# Reading a nanobody interface with a UPF0102 protein

The target is the UPF0102 protein BWI96_20670 from Cytophagales: MKPIVGFTFKSCHLSFTFHQPTLNFVLTTTQLGQKGEALAAQILQAKGYEIIHQNYRAGRAEIDLIARKDDWILFVEVKTRTNLSYGYPESFVSPKKIERIKKAADQFVYETNWRGNIRFDVIAISMSRTKTEIEHFEDAL

The starting binder is a 112-residue nanobody: EVQLVESGGGLVQAGGSLRLSCVASGITIEYETMAWYRQPPGNERDWVATIADGLTYYADSVKGRFTVSRDNAKNTLYLQMNSLEPEDTATYYCWDLWLDIWGQGTLVTVSS

In silico complex, binder last:
């Protein structure tokens, strides 16, 4: 990710704090992931899903989003990057990651006594300050 | 200093329409991913609508009745609300995803 705004445009001693959102230059991987997850949740809600968990943990395993619509629960992995030009391979979730996701999903199903359908999806987001591309891969794990 | 200032709230009868505005200063909103949220009295803040890179997304409860848009020349985000119902009563907030900043909100009351 390249800086999109220099901080030469504002003073430090007046209304300094916006010049200080050097967030326009650099986001940590964690900050970018959090923004991607927020947007993914909104996309799922736009498709009629209720978000029932964010960052669900079961031991060492975690699921980015758990969503429900009718008799379906989705366990969703969110992949966020800043480079839209690469084409985002939806299937590139490591076997260990897949195992962890399915383990956490099994725990959730057990804890809630869920008897409906489940599906494992990936939402891939490529985003910058000025451009956002979103792909939702159903049943991708 | 970046600020988002909502306006256009008020009292309206069920079935009526209202347009909310969110005027941004200190940032050009043309390329921002922005959203409207609402907080009904005594409840948590709920997502309403998002505009990202020319695409728009809506919560099921407002789909077909609400339209999010922006006017780049006025640096303003809009929420057009039609066919209002008492359940739409809330304080409405404008939000910028990238900066994670909120406006102070504008109250909409829909009477039956």
């Amino acid at each position: 990710m390249k800086p999109i705004v220099g901080f030469t445009f504002k003073s430090c001693h007046l209304s300094f704090t916006f010049h200080q959102p050097t967030l326009n230059f650099v986001l940590t991987t964690t900050q970018l992931g959090q923004k991607g997850e927020a947007l993914a949740a909104q996309i799922l809600q736009a498709k009629g899903y209720e978000i029932i968990h964010q960052n669900y943990r079961a031991g060492r395993a975690e699921i980015d989003l758990i969503a429900r619509k009718d008799d379906w629960i989705l366990f969703v992995e969110v992949k966020t990057r800043t480079n839209l030009s690469y084409g985002y391979p939806e299937s590139f979730v490591s076997p260990k990651k897949i195992e962890r996701i399915k383990k956490a999903a099994d725990q959730f199903v057990y804890e809630t006594n869920w008897r409906g359908n489940i599906r494992f999806d990936v939402i891939a987001i490529s985003m910058s300050r000025t451009k956002t591309e979103i792909e939702h891969f159903e049943d991708a794990l | 200093e970046v600020q988002l200032v909502e306006s256009g709230g008020g009292l309206v009868q069920a079935g009526g329409s209202l347009r909310l505005s969110c005027v941004a200063s200190g940032i050009t909103i043309e390329y921002e991913t922005m959203a409207w949220y609402r907080q009904p009295p005594g409840n948590e803040r709920d997502w309403v609508a998002t505009i990202a890179d020319g695409l728009t997304y809506y919560a099921d409860s407002v789909k077909g009745r609400f339209t999010v848009s922006r006017d780049n020349a006025k640096n303003t985000l809009y929420l057009q609300m039609n066919s209002l119902e008492p359940e739409d009563t809330a304080t409405y907030y404008c939000w910028d995803l990238w900066l994670d900043i909120w406006g102070q909100g504008t109250l909409v009351t829909v009477s039956s």

The site spans a helical face of the target, from L32 to A46, the strand residues M127 and K131 to I134, and nearby loops. Binder Y37 and T50 hydrogen-bond to target Q42, while binder Y57 rests against target I43, A46 and I134. In CDR3, binder L97 and W98 meet target K35.

Numbering runs sequentially along each chain, without an antibody scheme, and every mutation is in the binder. All structures and outcomes here are computed, not measured. Each trial builds on the best design so far and is compared with it.

## Trial 1: Y31D+E32R+D53W

True or false: Y31D+E32R+D53W weakens predicted binding.

Prediction: True, by a wide margin.

No reliable pose emerges. Previously, binder Y31 lay against target T130, binder D53 against target K131, and binder E32 formed a salt bridge with target R129. Reversing that charge could cause repulsion, but three simultaneous changes obscure the cause.

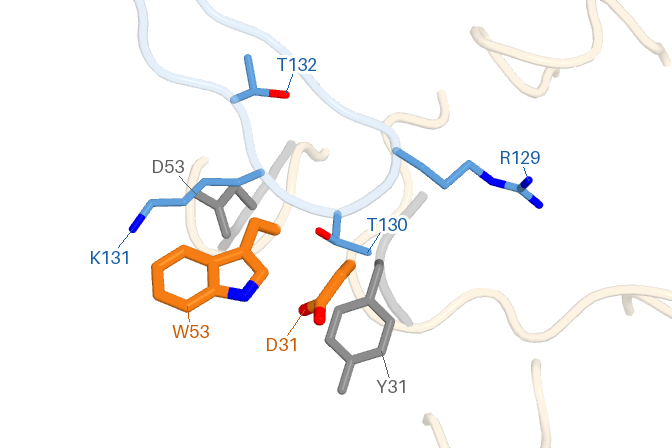
D53W and Y31D overlaid on the earlier pose near target R129 to T132, with old side chains gray, new ones orange and target residues blue. Here and below, any dashes link polar atoms that lie close in one sampled model; the text follows the consensus of the predictions, so the two can differ.

## Trial 2: T33N

Suppose we can only afford variants expected to bind better. Does T33N qualify?

Prediction: It doesn't; binding goes down.

T33, in CDR1, only grazes target L39 and T132, yet asparagine leaves the pose uncertain. Such light contacts do not explain the loss.

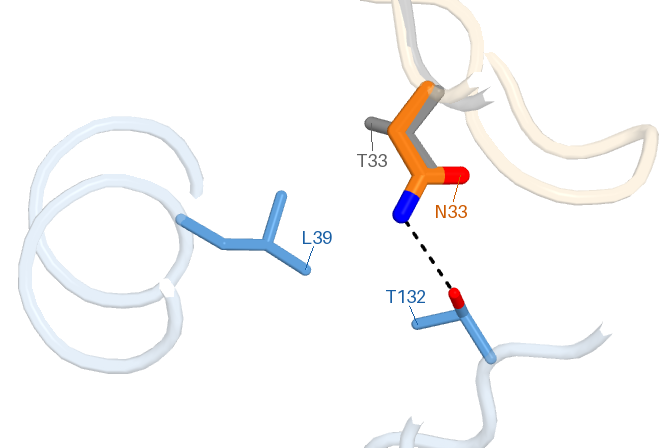
T33N beside target L39 and T132.

## Trial 3: Y31F+E32S+L97F+L99G

Is Y31F+E32S+L97F+L99G predicted to enhance affinity, reduce it or leave it alone?

Prediction: Affinity-reducing.

F31 still meets target T130, and F97 extends the contact with target K35 to A38 and L39. However, S32 gives up the salt bridge, and G99 scarcely reaches target F25. As the pose shifts, binder W47 loses target A46, and binder W98 loses target L27 and its backbone hydrogen bond to K35. These losses may outweigh the added packing.

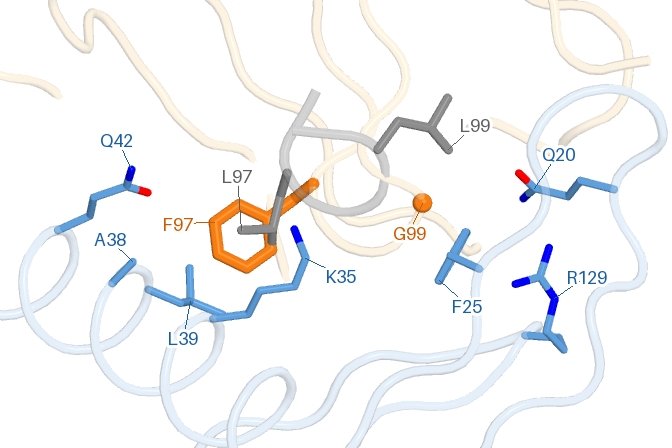
L97F and L99G near target F25, K35, A38 and L39.

## Trial 4: D53M+Y57G+Y58W

True or false: D53M+Y57G+Y58W lowers computed affinity.

Prediction: True, it falls sharply.

These CDR2 changes yield no dependable pose. Glycine removes the ring that covered target I43, A46 and I134, a plausible cost. Replacing binder D53 beside target K131, or enlarging the lightly engaged binder Y58, may also contribute.

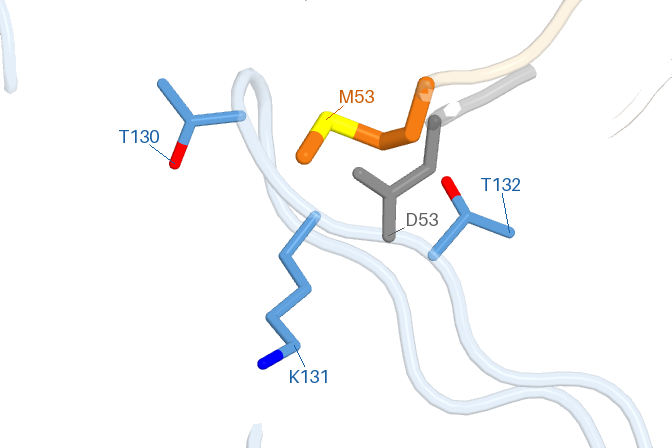
D53M overlaid on the earlier pose near target T130, K131 and T132.

## Trial 5: G26D+D53E+Y57F+L97R

If only predicted improvements earn a place, does G26D+D53E+Y57F+L97R get one?

Prediction: No; binding drops steeply.

The complex cannot be modelled with confidence. Binder G26 had no stable contact, and D53E and Y57F are chemically conservative. L97R puts a positive charge where leucine lay against target K35, making it a suspect, though it is not tested alone.

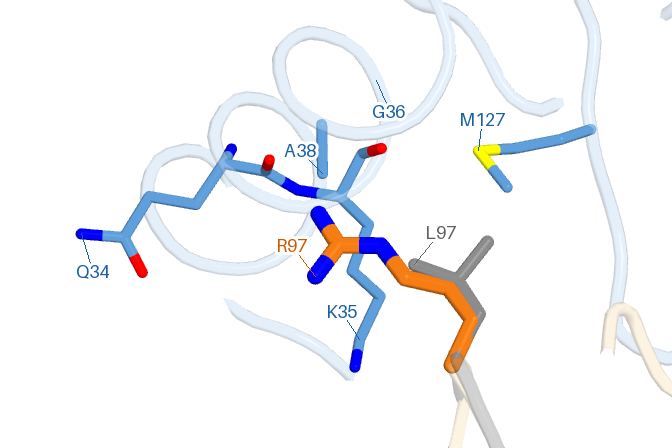
L97R overlaid on the earlier pose near target K35, A38 and M127.

## Trial 6: T33Y+Y57R+L97N

How would you classify the predicted effect of T33Y+Y57R+L97N on affinity?

Prediction: Strongly reducing.

Again the pose is unresolved. Arginine brings charge to the nonpolar patch of target I43, A46 and I134, asparagine replaces the hydrocarbon against target K35, and tyrosine adds bulk near target L39. Any of these could be costly.

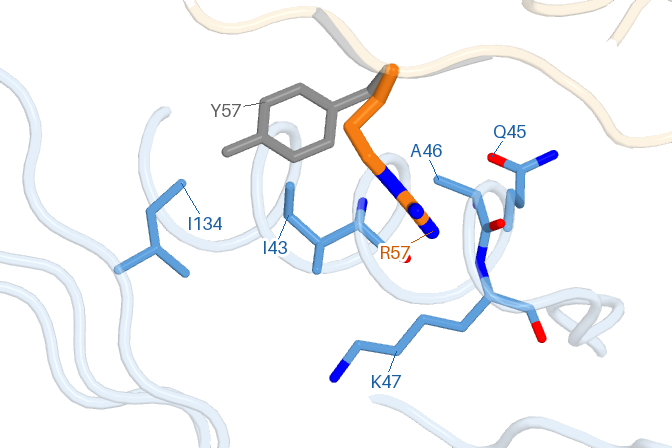
Y57R overlaid on the earlier pose near target I43, A46 and I134.

## Trial 7: L55R

True or false: L55R makes the nanobody a weaker binder in the model.

Prediction: False, it becomes stronger.

L55, in CDR2, had no lasting contact, and arginine only brushes target I134 in a shifted pose. A charged side chain may suit this peripheral position, but the contacts do not account for the gain. L55R is carried forward.

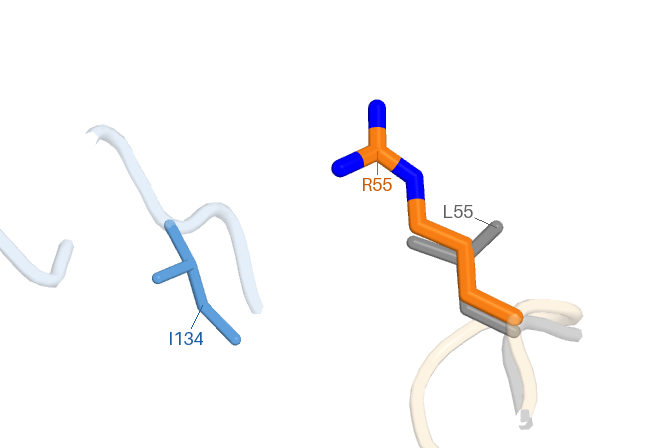
L55R beside target I134.

## Trial 8: T28S+Y58T+W95H

Our budget covers only predicted gains. Does T28S+Y58T+W95H make the cut?

Prediction: It does; binding goes up.

Binder position 28 has no stable contact before or after. T58 keeps only a light touch on target A46, and H95 loses tryptophan's faint contacts with target A38 and Q42. The pose moves, bringing binder Y57 back against target I134 and breaking the salt bridge between binder E32 and target R129. Smaller side chains may let the binder settle better. All three mutations stay.

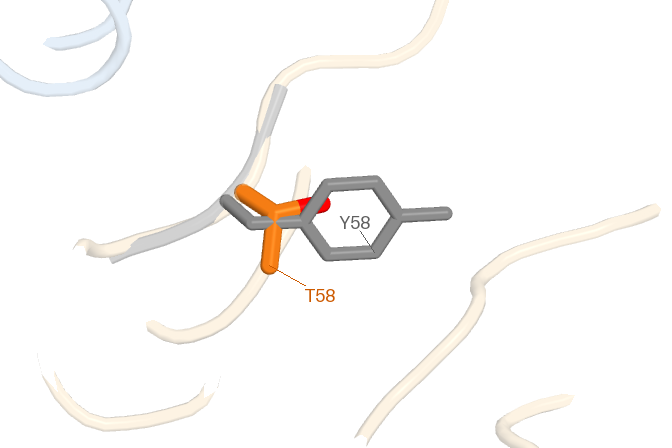
Y58T with the old binder overlaid on the new pose, and no target residue near enough to draw.

## Trial 9: E32Q+A52V+L97F+L99M

Enhancing, reducing or neutral: what does E32Q+A52V+L97F+L99M do to predicted affinity?

Prediction: Affinity-enhancing.

In CDR2, V52 presses against target T132 and I134, where alanine only grazed I134. In CDR3, F97 keeps its backbone hydrogen bond to target K35 and covers K35, A38 and L39, while M99 engages target F25. Q32 trades a faint contact with target R129 for one with Q20. The pose shifts, and binder D53 and R55 gain hydrogen bonds to the backbone of target T132.

Fuller hydrophobic packing probably helps, but no mutation can claim the credit alone, and L97F also appeared in the unsuccessful trial 3. All four are kept.

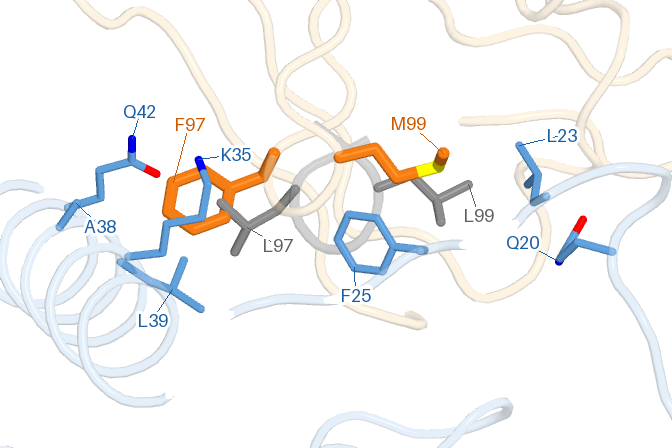
L97F and L99M near target F25, K35, A38 and L39.

## Trial 10: I27F+D53S+Y57S

True or false: I27F+D53S+Y57S is expected to weaken binding.

Prediction: True, and greatly.

No trustworthy pose remains. Binder I27 had rested on target L23, and binder D53 on target K131. Serine is probably too small to replace the Y57 ring over target I43, A46 and I134, though the other changes could matter too.

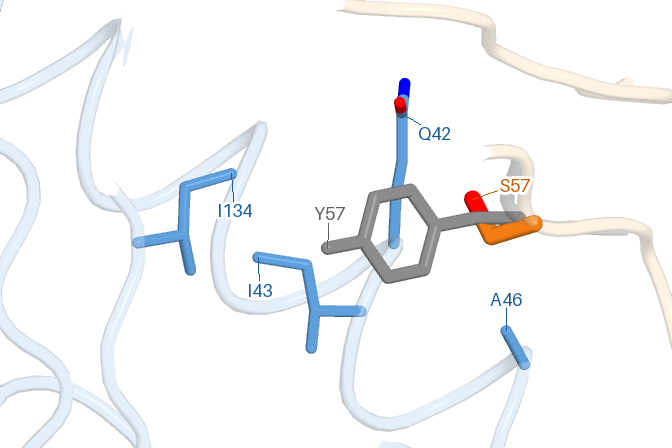
Y57S overlaid on the earlier pose near target I43, A46 and I134.

## Trial 11: T33S+T50Q+R55A+Y57Q

Would T33S+T50Q+R55A+Y57Q deserve funding as a predicted improvement?

Prediction: No; binding is much weaker.

The placement becomes uncertain. The mutations alter binder T33, lightly touching target T132, and the binder residues that hydrogen-bond to target Q42 (T50) and the T132 backbone (R55). They also remove the Y57 ring, so the damage may be shared.

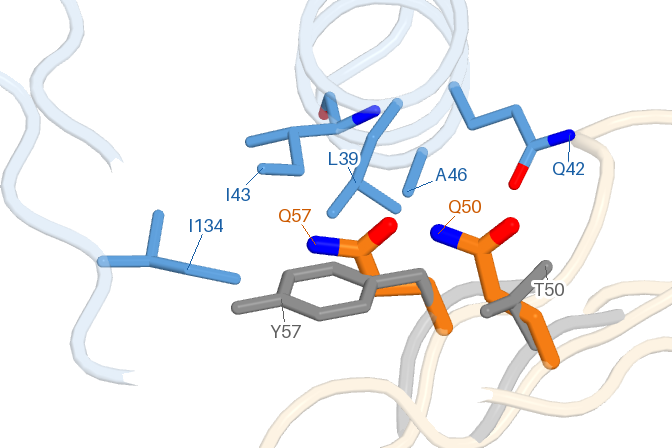
Y57Q and T50Q overlaid on the earlier pose near target Q42, I43 and I134.

## Trial 12: T50F

Which predicted class fits T50F: enhancing, reducing or neutral?

Prediction: Affinity-reducing, by a large amount.

Phenylalanine contacts target Q42, I43 and A46, but the hydrogen bond to Q42 disappears and the binder adopts a different pose. This single change suggests that a small polar side chain suits the spot better than a bulky ring, even one that touches more of the target.

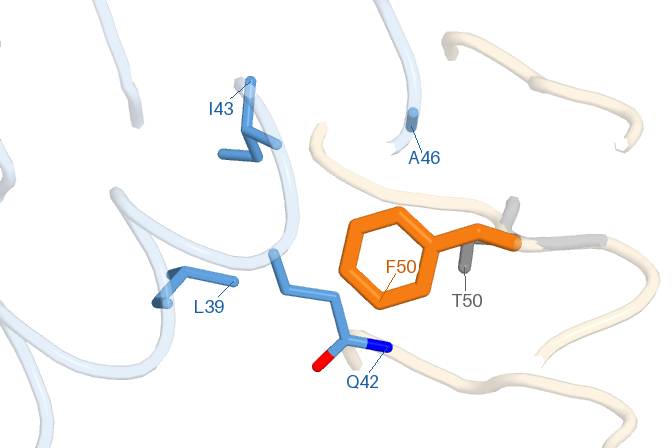
T50F near target Q42, I43 and A46, with the old binder overlaid on the new pose.

## Trial 13: S28R+Y31R+D53T+Y57H

True or false: modelled binding weakens with S28R+Y31R+D53T+Y57H.

Prediction: True, it is far weaker.

There is no credible pose to inspect. Arginines replace binder S28, whose backbone bonded to target Q20, and binder Y31, which lay on target T130. Both add positive charge near target R129 and K131, which may be unfavorable, but the simultaneous loss of binder D53 and Y57 confounds that reading.

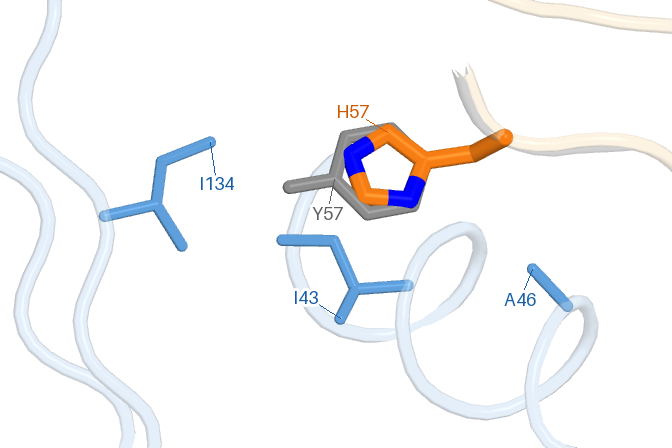
Y57H overlaid on the earlier pose near target I43, A46 and I134.

## Trial 14: I27T+S28A+D53A

With room only for predicted gains, do we keep I27T+S28A+D53A?

Prediction: We don't; binding declines.

T27 and A28 lose their hold on target L23 and Q20. A53 gives up target K131 and the hydrogen bond to T132. Binder R55 also loses its T132 bond, and binder Y57 leaves target I134, suggesting that these CDR2 contacts support one another.

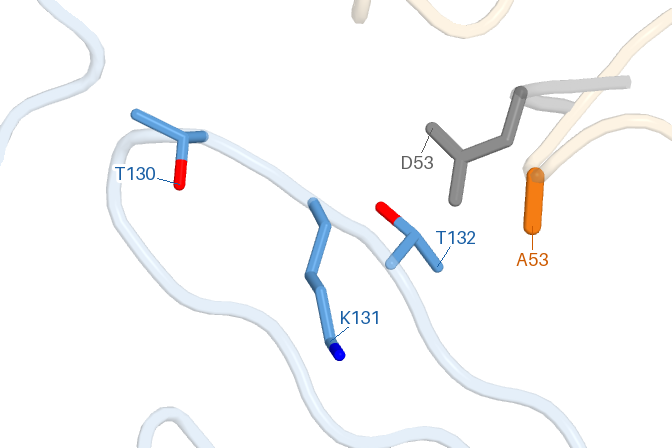
D53A beside target T130, K131 and T132.

## Trial 15: I27V+R55V+F97H+W98L

Classify I27V+R55V+F97H+W98L by its computed effect on affinity.

Prediction: Affinity-reducing.

H97 adds a hydrogen bond to the backbone of target K35 but no longer covers A38 and L39. L98 reaches target L27, whereas tryptophan spanned target L32, K35, G36 and M127. V27 loses target L23, and both V55 and binder D53 lose their T132 bonds. The new hydrogen bond apparently cannot compensate.

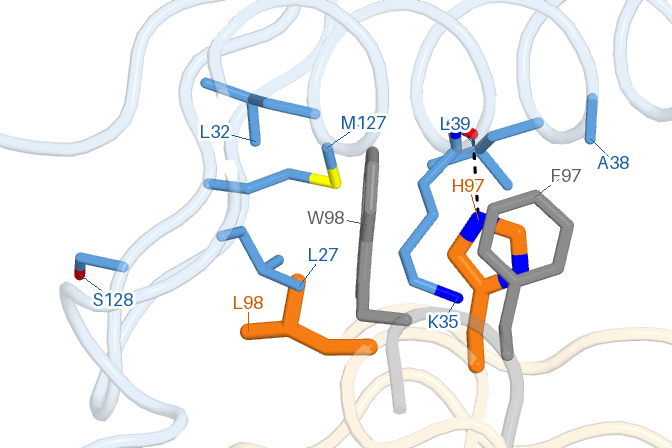
W98L and F97H near target L27, L32, K35, L39 and M127.

## Trial 16: G26F+I27V+S28G+F97V

True or false: G26F+I27V+S28G+F97V gives a weaker predicted binder.

Prediction: True, much weaker.

CDR1 finds new partners: F26 meets target L23, V27 bonds through its backbone to target T22, and Y31 and T33 reach target P21 and L39. But G28 loses target Q20, V97 hardly reaches target K35, and binder Y57 slips off target I134. The new loop contacts seem a poor exchange for the lost aromatic packing.

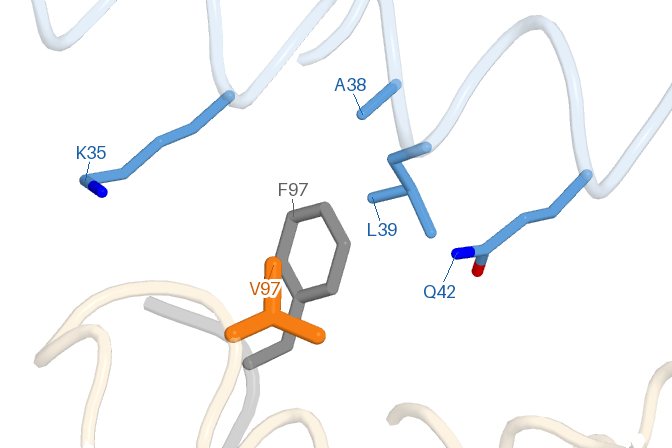
F97V near target K35, A38 and L39.

## Trial 17: F97D

Does F97D qualify for a budget reserved for better predicted binders?

Prediction: It doesn't; binding falls a long way.

No convincing pose survives. Aspartate might seem a natural partner for target K35, but phenylalanine was covering that lysine together with the nonpolar A38 and L39. This isolated change suggests that hydrophobic coverage matters more here than opposite charge.

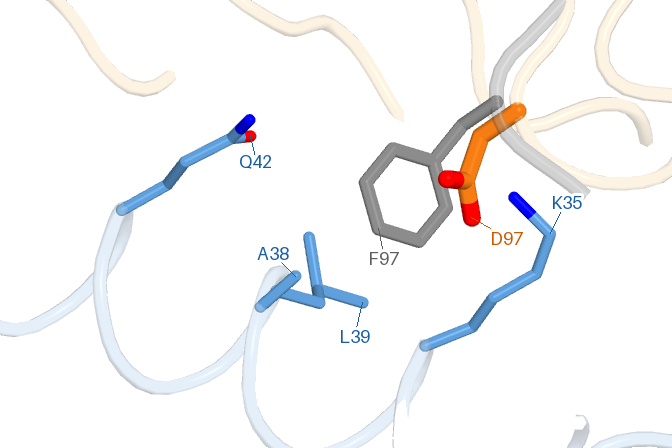
F97D overlaid on the earlier pose near target K35, A38 and L39.

## The resulting design

The best design comes from trial 9 and carries T28S+E32Q+A52V+L55R+Y58T+W95H+L97F+L99M. It is predicted to bind far better than the start, with a confidently modelled interface.

Its sequence is: EVQLVESGGGLVQAGGSLRLSCVASGISIEYQTMAWYRQPPGNERDWVATIVDGRTYTADSVKGRFTVSRDNAKNTLYLQMNSLEPEDTATYYCHDFWMDIWGQGTLVTVSS

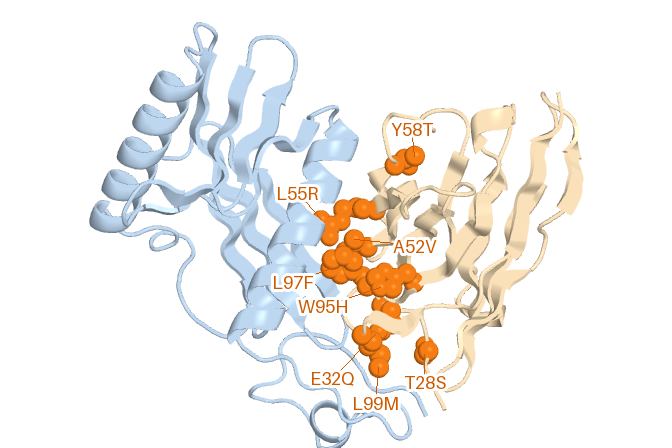
The whole final complex, with the target pale blue, the binder pale orange and side chains that differ from the start as orange spheres.

## What this target wants from a binder

The predictions favor large hydrophobic side chains in CDR3: binder F97 over target K35, A38 and L39, W98 against target L32, K35, G36 and M127, and M99 on target F25. Target Q42 suits hydrogen-bonding partners, supplied by binder Y37, W47 and a compact T50.

In CDR2, the favored design sets V52 against target T132 and I134, bonds D53 and R55 to the T132 backbone, and lays Y57 over target I43, A46 and I134. Every variant replacing D53 or Y57 scores lower, although neither is changed alone. In CDR1, binder I27 and Y31 add packing on target L23 and T130, while the starting salt bridge to target R129 appears dispensable.

The clearest things to avoid, according to these predictions, are a bulky ring at binder position 50, aspartate at 97 and asparagine at 33. New contacts elsewhere seldom seem to repay the loss of packing on the target's helix and the hydrogen bonds to its neighboring strand.